# Side-chain replacements in a nanobody against a DUF3846 domain-containing protein

Target sequence: MAEIIKTDGTRQPVQPANGTDFKLEEMQAIVGGDIELVFLNDTEIMVVNEEGKVHGLKHNPTATRIFKENHPSLSDYIVGDVLVCKEEQIK

Starting nanobody sequence: EVQLVESGGGVVQPGGSLRLSCAASGSISRILQMAWYRQAPGKQRELVALITRSGSSDSADSVKGRFTISRVNAKDTVYLQMNSLRPEDTALYYCYMRMISESEIRSYWGQGTLVTVSS

In silico complex, binder last:
């Protein structure tokens, strides 16, 4: 159960092209650049653009809320479109 | 070939401190994710602490306030500072990293470093 979470708040279901795991190119296309992997919890990962703030990408309120729900003590925020997926879907 | 080399484990009395380190060696491209896990005898491996590229970090509730993960800027080294150690912290501690190698993501685990907290 994987989703693209866009900066406008839409959540688009997505599956890896090979059926099992997302490849680097797929994740780069989703976030629009180089990626960083951020644990949400024991089973889920958020894939974000590692230079999104430097490149001035839009704040992602929905992704930021999900991030803070899993890490309430952190003051960070998420920008750009992101991918949320299970840890096992990233090889 | 990439290898993760952990160090800093050992035997310590309750209330003591240890600092674990993990260095990645070999043909390293770009590190995407870094964390420490631990596994006590008869228990499942659990996430202990994580750190993001921006330096934001978090730790499991069981060690919050006592363990701190950190990284050295621009280095492939991550640390786990362990303070106020308790017998229940006894476990094999593993460094975990995901990296890009030749346009592919690969996961690496260290061999583990044993921490024993004995009264």
């Amino acid at each position: 159960m994987a989703e693209i979470i866009k900066t406008d708040g839409t959540r688009q279901p997505v599956q890896p092209a090979n059926g099992t795991d997302f490849k680097l190119e797929e994740m780069q296309a989703i976030v629009g650049g180089d990626i960083e992997l951020v644990f949400l919890n024991d089973t889920e990962i958020m894939v974000v653009n590692e230079e999104g703030k430097v490149h001035g990408l839009k704040h992602n309120p929905t992704a930021t809320r999900i991030f803070k729900e899993n890490h309430p003590s952190l003051s960070d925020y998420i920008v750009g479109d992101v991918l949320v997926c299970k840890e096992e879907q990233i090889k | 070939e990439v290898q993760l080399v952990e160090s800093g484990g050992g035997v310590v009395q309750p209330g003591g401190s240890l600092r674990l380190s993990c260095a990645a060696s070999g043909s390293i491209s770009r590190i995407l994710q870094m964390a420490w896990y631990r596994q006590a005898p008869g228990k499942q491996r659990e996430l202990v602490a994580l750190i993001t590229r921006s330096g934001s970090s978090d730790s499991a509730d069981s060690v919050k306030g006592r363990f701190t993960i950190s990284r050295v800027n621009a280095k492939d080294t991550v640390y786990l500072q362990m303070n106020s150690l308790r017998p229940e912290d006894t476990a094999l501690y593993y460094c975990y990293m995901r990296m890009i190698s030749e346009s592919e993501i690969r996961s690496y685990w260290g061999q583990g470093t044993l921490v024993t907290v004995s009264s």

The site on the target combines hydrophobic strand residues (I35, L37, F39) and helix residues (L24, I90) with the acids D34, E36, E50, D76 and E87. The starting nanobody, or binder, meets it with all three CDR loops. Numbering is sequential along each chain and follows no antibody scheme.

Every judgement of binding, like every structure, comes from prediction rather than measurement. Each variant is made from, and compared with, the best design so far, called the baseline.

## 1. S56R

Binder S56, in CDR2, hydrogen-bonds to target D76. Its replacement is predicted to be harmless, with no real gain, and the baseline stands. Arginine forms salt bridges with target E36 and D76 but lies near the positive K53, while backbone hydrogen bonds are lost elsewhere. These effects may cancel.

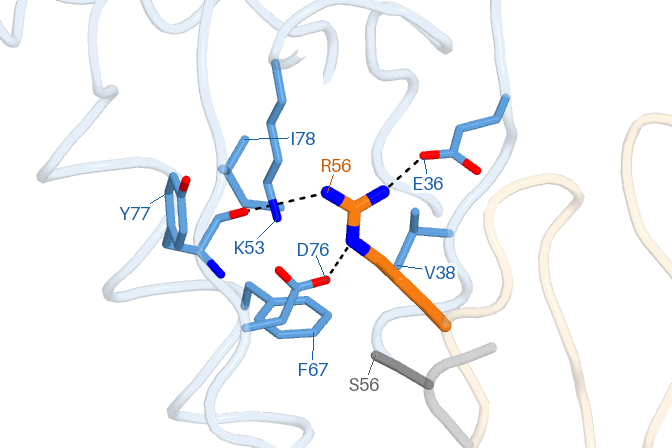
S56R beside target E36, K53, D76 and Y77, with the old side chain gray, the new one orange and target residues blue. The close-ups each come from a single predicted structure, whose polar contacts are dashed; some don't hold up in repeat predictions, and the text doesn't count them.

## 2. R98K

In CDR3, R98 rests against target L37 and I90, pairs with E87 and hydrogen-bonds to the backbone of E87 and I90. Lysine is predicted to be harmful. No reliable structure emerges, but charge alone appears insufficient, perhaps because lysine lacks arginine's flat array of hydrogen-bond donors.

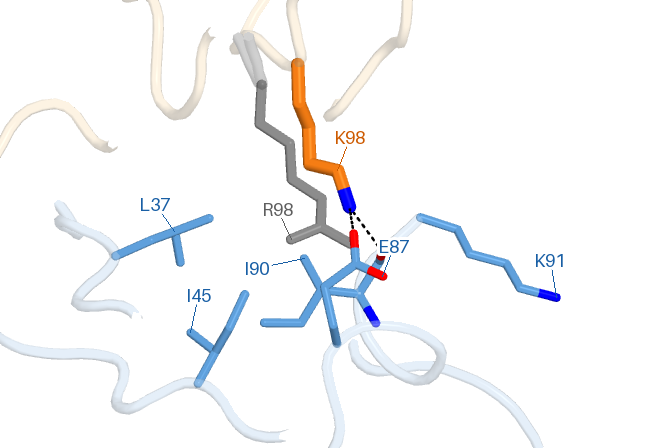
R98K with target L37, E87 and I90.

## 3. Y96G

The ring of binder Y96 lies against target F39. Removing it is predicted to be very harmful. The resulting arrangement is uncertain; glycine may both sacrifice aromatic contact and loosen the base of CDR3.

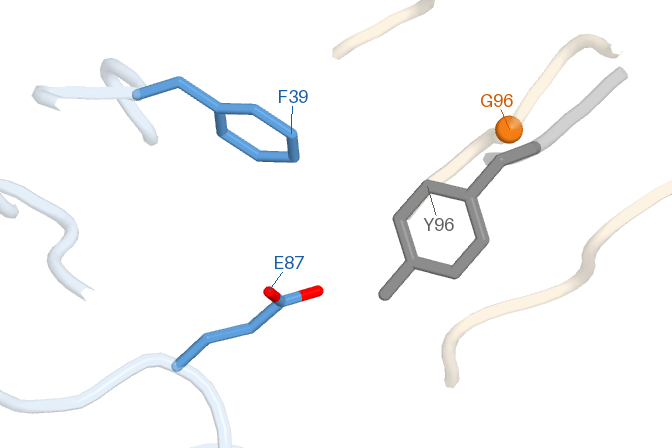
Y96G near target F39 and E87.

## 4. L50H/D58Q

Within CDR2, L50 touches target F39, and D58 contacts and hydrogen-bonds to target H71. The pair is predicted to be neutral and is not kept. Histidine still meets F39 and glutamine still meets H71, though without the hydrogen bond, suggesting that this bond is dispensable.

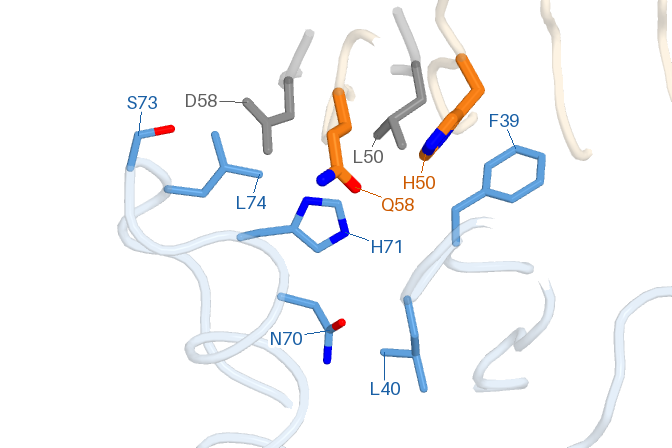
L50H/D58Q with target F39, H71 and L74.

## 5. Q33D

Q33 of CDR1 sits against target L37 and F39. Aspartate here is predicted to be harmful. Its contacts cannot be assigned with confidence, but a shorter, charged side chain probably suits these hydrophobic neighbours poorly.

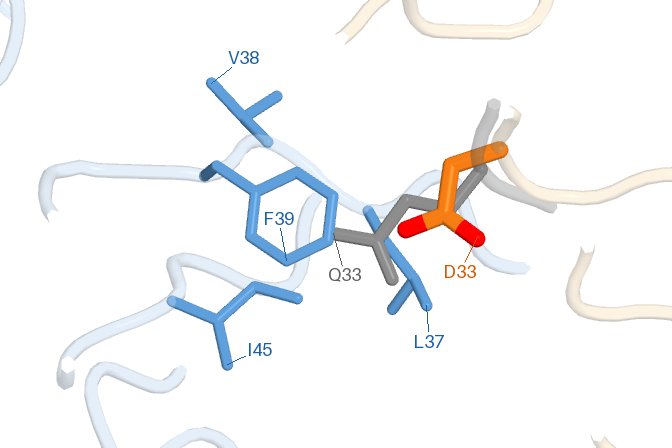
Q33D beside target L37 and F39.

## 6. R30S/S57L

Binder R30 forms salt bridges with target D34 and E50, whereas binder S57 only grazes target L74. Together, the replacements are predicted to be harmful. The complex is not reliably modelled. Losing the positive charge is a plausible cause, although the two effects cannot be separated.

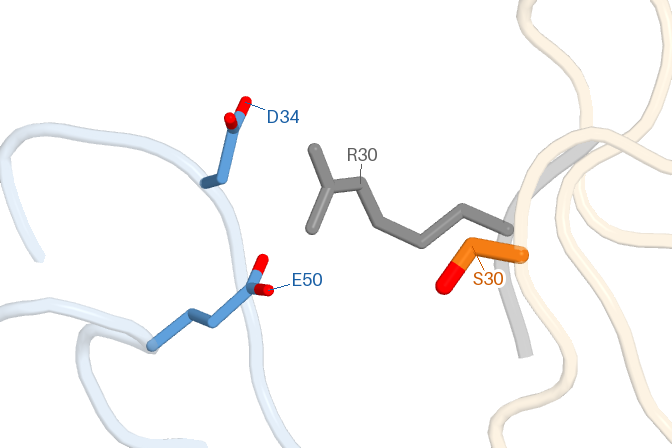
R30S with target D34 and E50.

## 7. L32R

In CDR1, L32 nestles against target I35 and L37 and shares a main-chain hydrogen bond with L37. Arginine is predicted to be severely harmful. No dependable placement results, and the likely difficulty is burying a charge against a nonpolar strand surface.

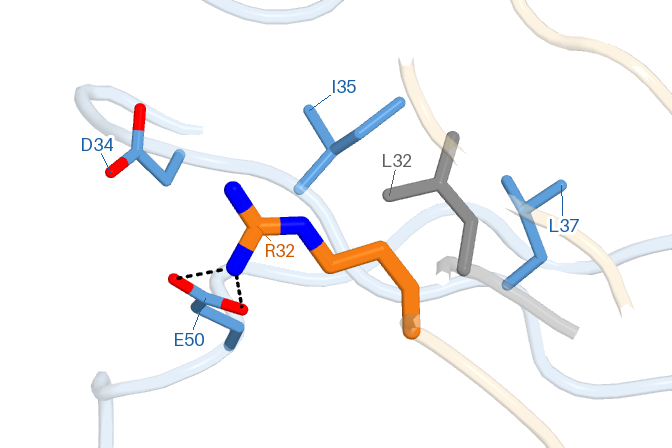
L32R among target D34, I35, L37 and E50.

## 8. D58T

This variant alters the CDR2 aspartate that hydrogen-bonds to target H71. It is predicted to be harmless but no better, leaving the baseline unchanged. The binder shifts, and threonine touches target F39 and hydrogen-bonds to D42. Lost CDR1 contacts with target I35 and L37 may offset the gains.

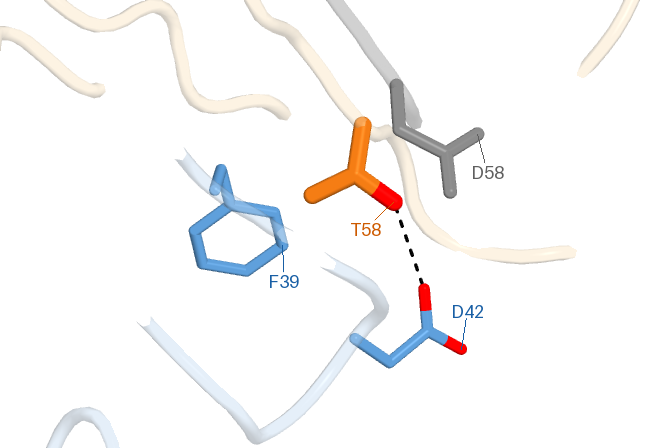
D58T near target F39 and D42, with the old binder laid onto the new pose.

## 9. R98Q

Glutamine replaces the CDR3 arginine that engages target L37, E87 and I90. The change is predicted to be very harmful. Without a trustworthy structure the reason is an inference: glutamine can donate hydrogen bonds, but has neither the reach nor the charge of arginine.

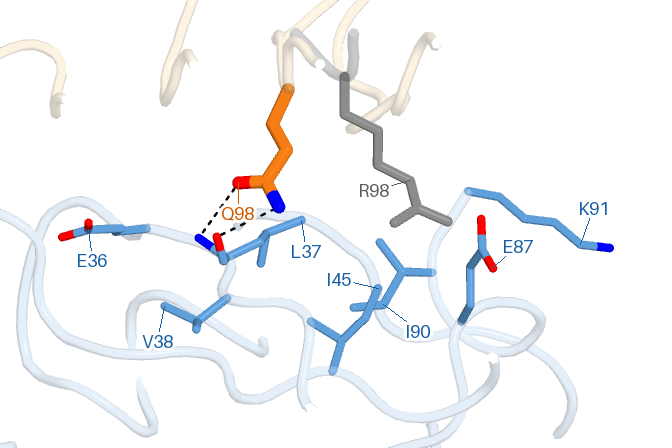
R98Q with target L37, E87, I90 and K91.

## 10. R30D

Binder R30 pairs with target D34 and E50 from CDR1. Reversing its charge is predicted to be strongly harmful. The new contacts are unresolved, but an aspartate would probably repel the acids that arginine attracts.

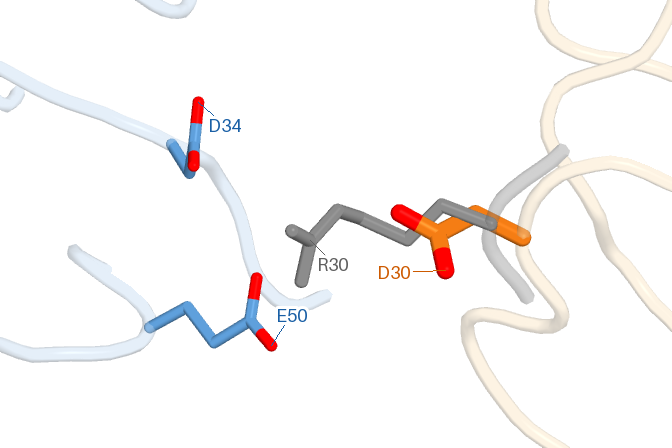
R30D beside target D34 and E50.

## 11. S103I/I105L

In CDR3, S103 brushes target L24, and I105 lies against target L24 and I90. This combination is predicted to be very harmful. There is no reliable model to explain why, or to show which replacement is responsible.

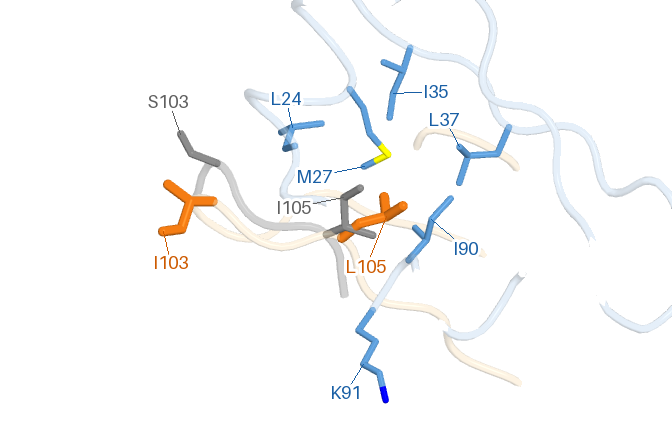
S103I/I105L with target L24, M27 and I90.

## 12. D58F

An aromatic ring replaces binder D58, the hydrogen-bond partner of target H71. The replacement is predicted to be helpful and enters the baseline. As the binder repositions, phenylalanine contacts target F39, N41 and H71. Since glutamine (alongside L50H) and threonine bring no gain, the benefit probably comes from the ring's larger nonpolar surface.

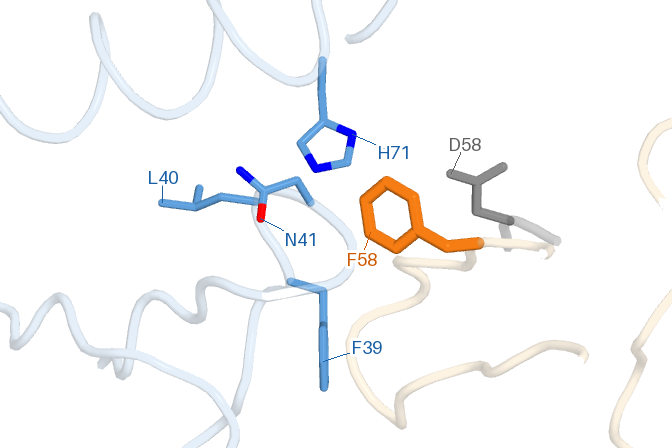
D58F near target F39, N41 and H71, with the old binder superimposed on the new pose.

## 13. S56R

In the baseline carrying F58, binder S56 makes only glancing contact with target L37, V38 and F39. Arginine is now predicted to be helpful and is carried forward. It forms salt bridges with target E36 and D76, touches V38 and hydrogen-bonds to the Y77 backbone, still close to K53. The binder shifts again, and its Q33 bonds to the backbone of target L37. The same replacement is neutral in variant 1, so F58 may allow a placement in which arginine's contacts outweigh their costs.

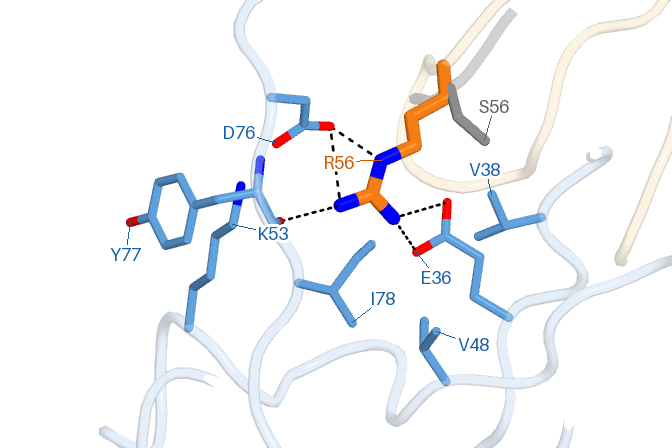
S56R near target E36, V38, K53 and D76, with the old binder laid onto the new pose.

## 14. F58T/S103M

Binder F58 now sits among target F39, F67, H71 and L74, while binder S103 scarcely reaches target L24. Replacing both is predicted to be harmful. Threonine retains only F39, and methionine adds no substantial contact. Loss of the ring is the likelier cause, though it is not tested alone in this background.

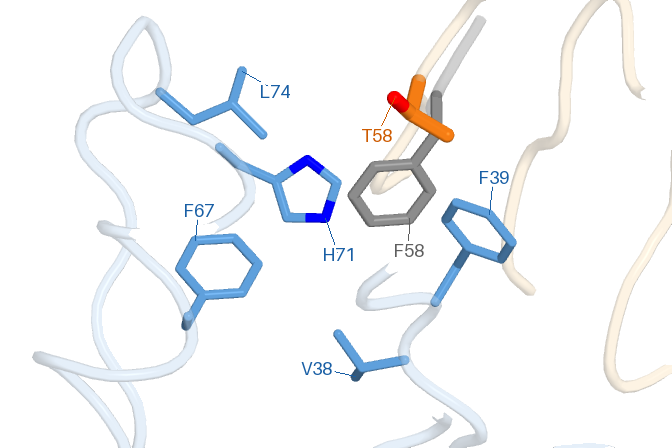
F58T with target F39, F67, H71 and L74.

## 15. R53S/S54R

In CDR2, R53 forms a salt bridge with target E50, and S54 hydrogen-bonds to target E36. The exchange is predicted to be helpful, and both replacements join the baseline. Serine hydrogen-bonds to E50, while the relocated arginine lies along E36 and E50 and pairs with target E51. Together they seem to engage the acidic patch more fully.

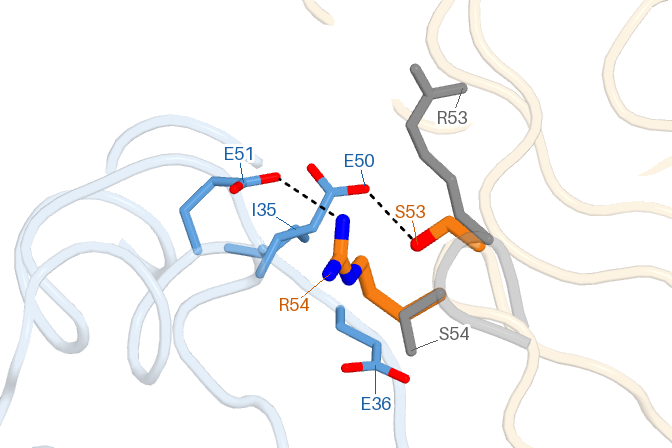
R53S/S54R beside target E36, E50 and E51.

## 16. R56H/Y96T

Binder R56 bridges target E36 and D76 near K53; binder Y96 by now only skims target E87. The double replacement is predicted to be highly harmful. In a shifted complex, histidine touches target F67 and L74 and hydrogen-bonds to D76, threonine finds no lasting partner, and CDR1 loses strand contacts. The missing R56 salt bridges may matter, as may a role for tyrosine in supporting CDR3.

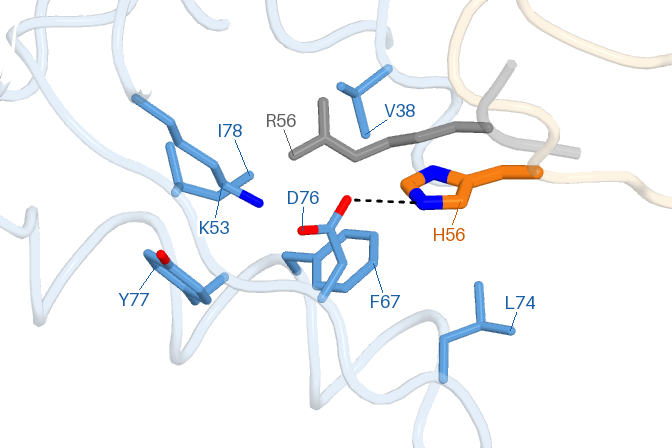
R56H with target F67, L74 and D76.

## 17. I100L

I100 of CDR3 rests on target L24. Its isomer leucine is predicted to be very harmful. Leucine still touches L24, so the contacts do not explain the result; isoleucine's branching near the backbone might help shape the loop.

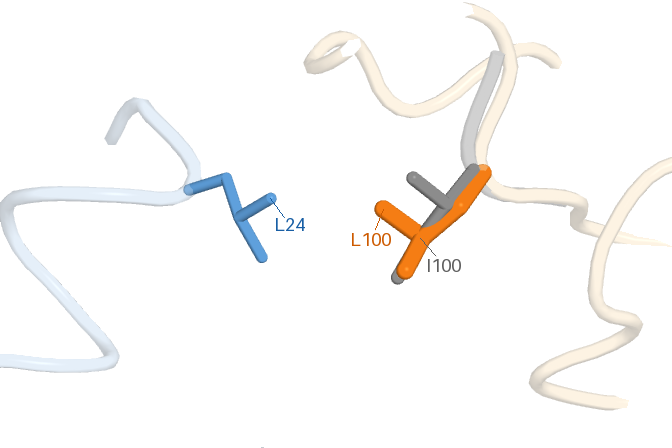
I100L beside target L24.

## 18. R98S

In the baseline, binder R98 pairs with target E87, lies against I90 and hydrogen-bonds to the backbone of E87, I90 and K91. Shortening it to serine is predicted to be severely harmful. Serine holds no stable target contact, and binder Q33 loses its bond to the backbone of target L37. As with lysine and glutamine, the likely deficit is arginine's combination of length, charge and hydrogen bonding.

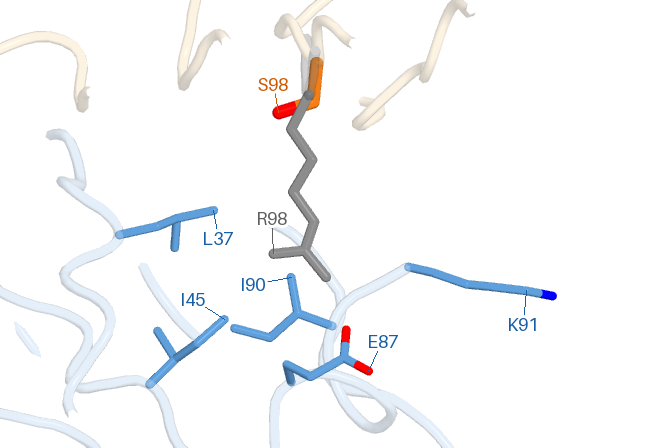
R98S with target E87, I90 and K91.

## The resulting design and the target's preferences

The best design is variant 15, which carries R53S/S54R/S56R/D58F, all in CDR2. Its interface is confidently modelled, and its predicted binding is far better than that of the starting nanobody.

Final sequence: EVQLVESGGGVVQPGGSLRLSCAASGSISRILQMAWYRQAPGKQRELVALITSRGRSFSADSVKGRFTISRVNAKDTVYLQMNSLRPEDTALYYCYMRMISESEIRSYWGQGTLVTVSS

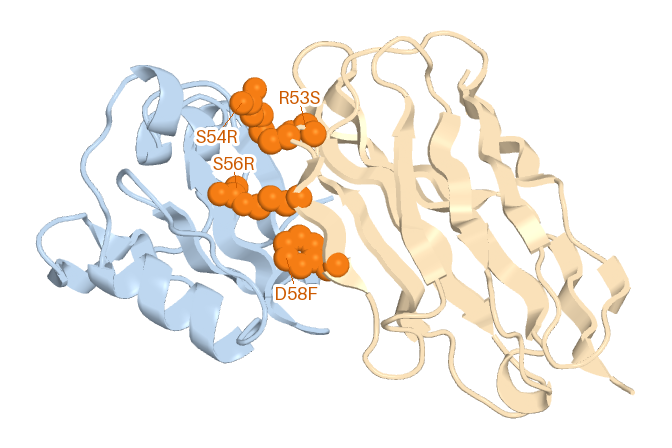
The final complex, with the target pale blue, the binder pale orange and side chains that differ from the start as orange spheres.

The predictions favor arginines facing the target's acids: binder R30 at D34 and E50, R54 (introduced with S53) at E51, and R98 at E87 and the nearby backbone. Binder R56, at target E36 and D76, helps once F58 is present.

The target's nonpolar surfaces favor binder L32 against I35 and L37, an aromatic ring at binder position 58 among F39, F67, H71 and L74, and binder I100 against L24. Binder Q33 and Y96 are worth retaining, as is I105, although it is altered only in a pair.

The changes predicted to weaken binding, and so to be avoided, are arginine at binder position 32, aspartate at 30 or 33, glycine at 96 and loss of arginine at 98. In CDR3, even replacements as conservative as R98K and I100L are disfavored.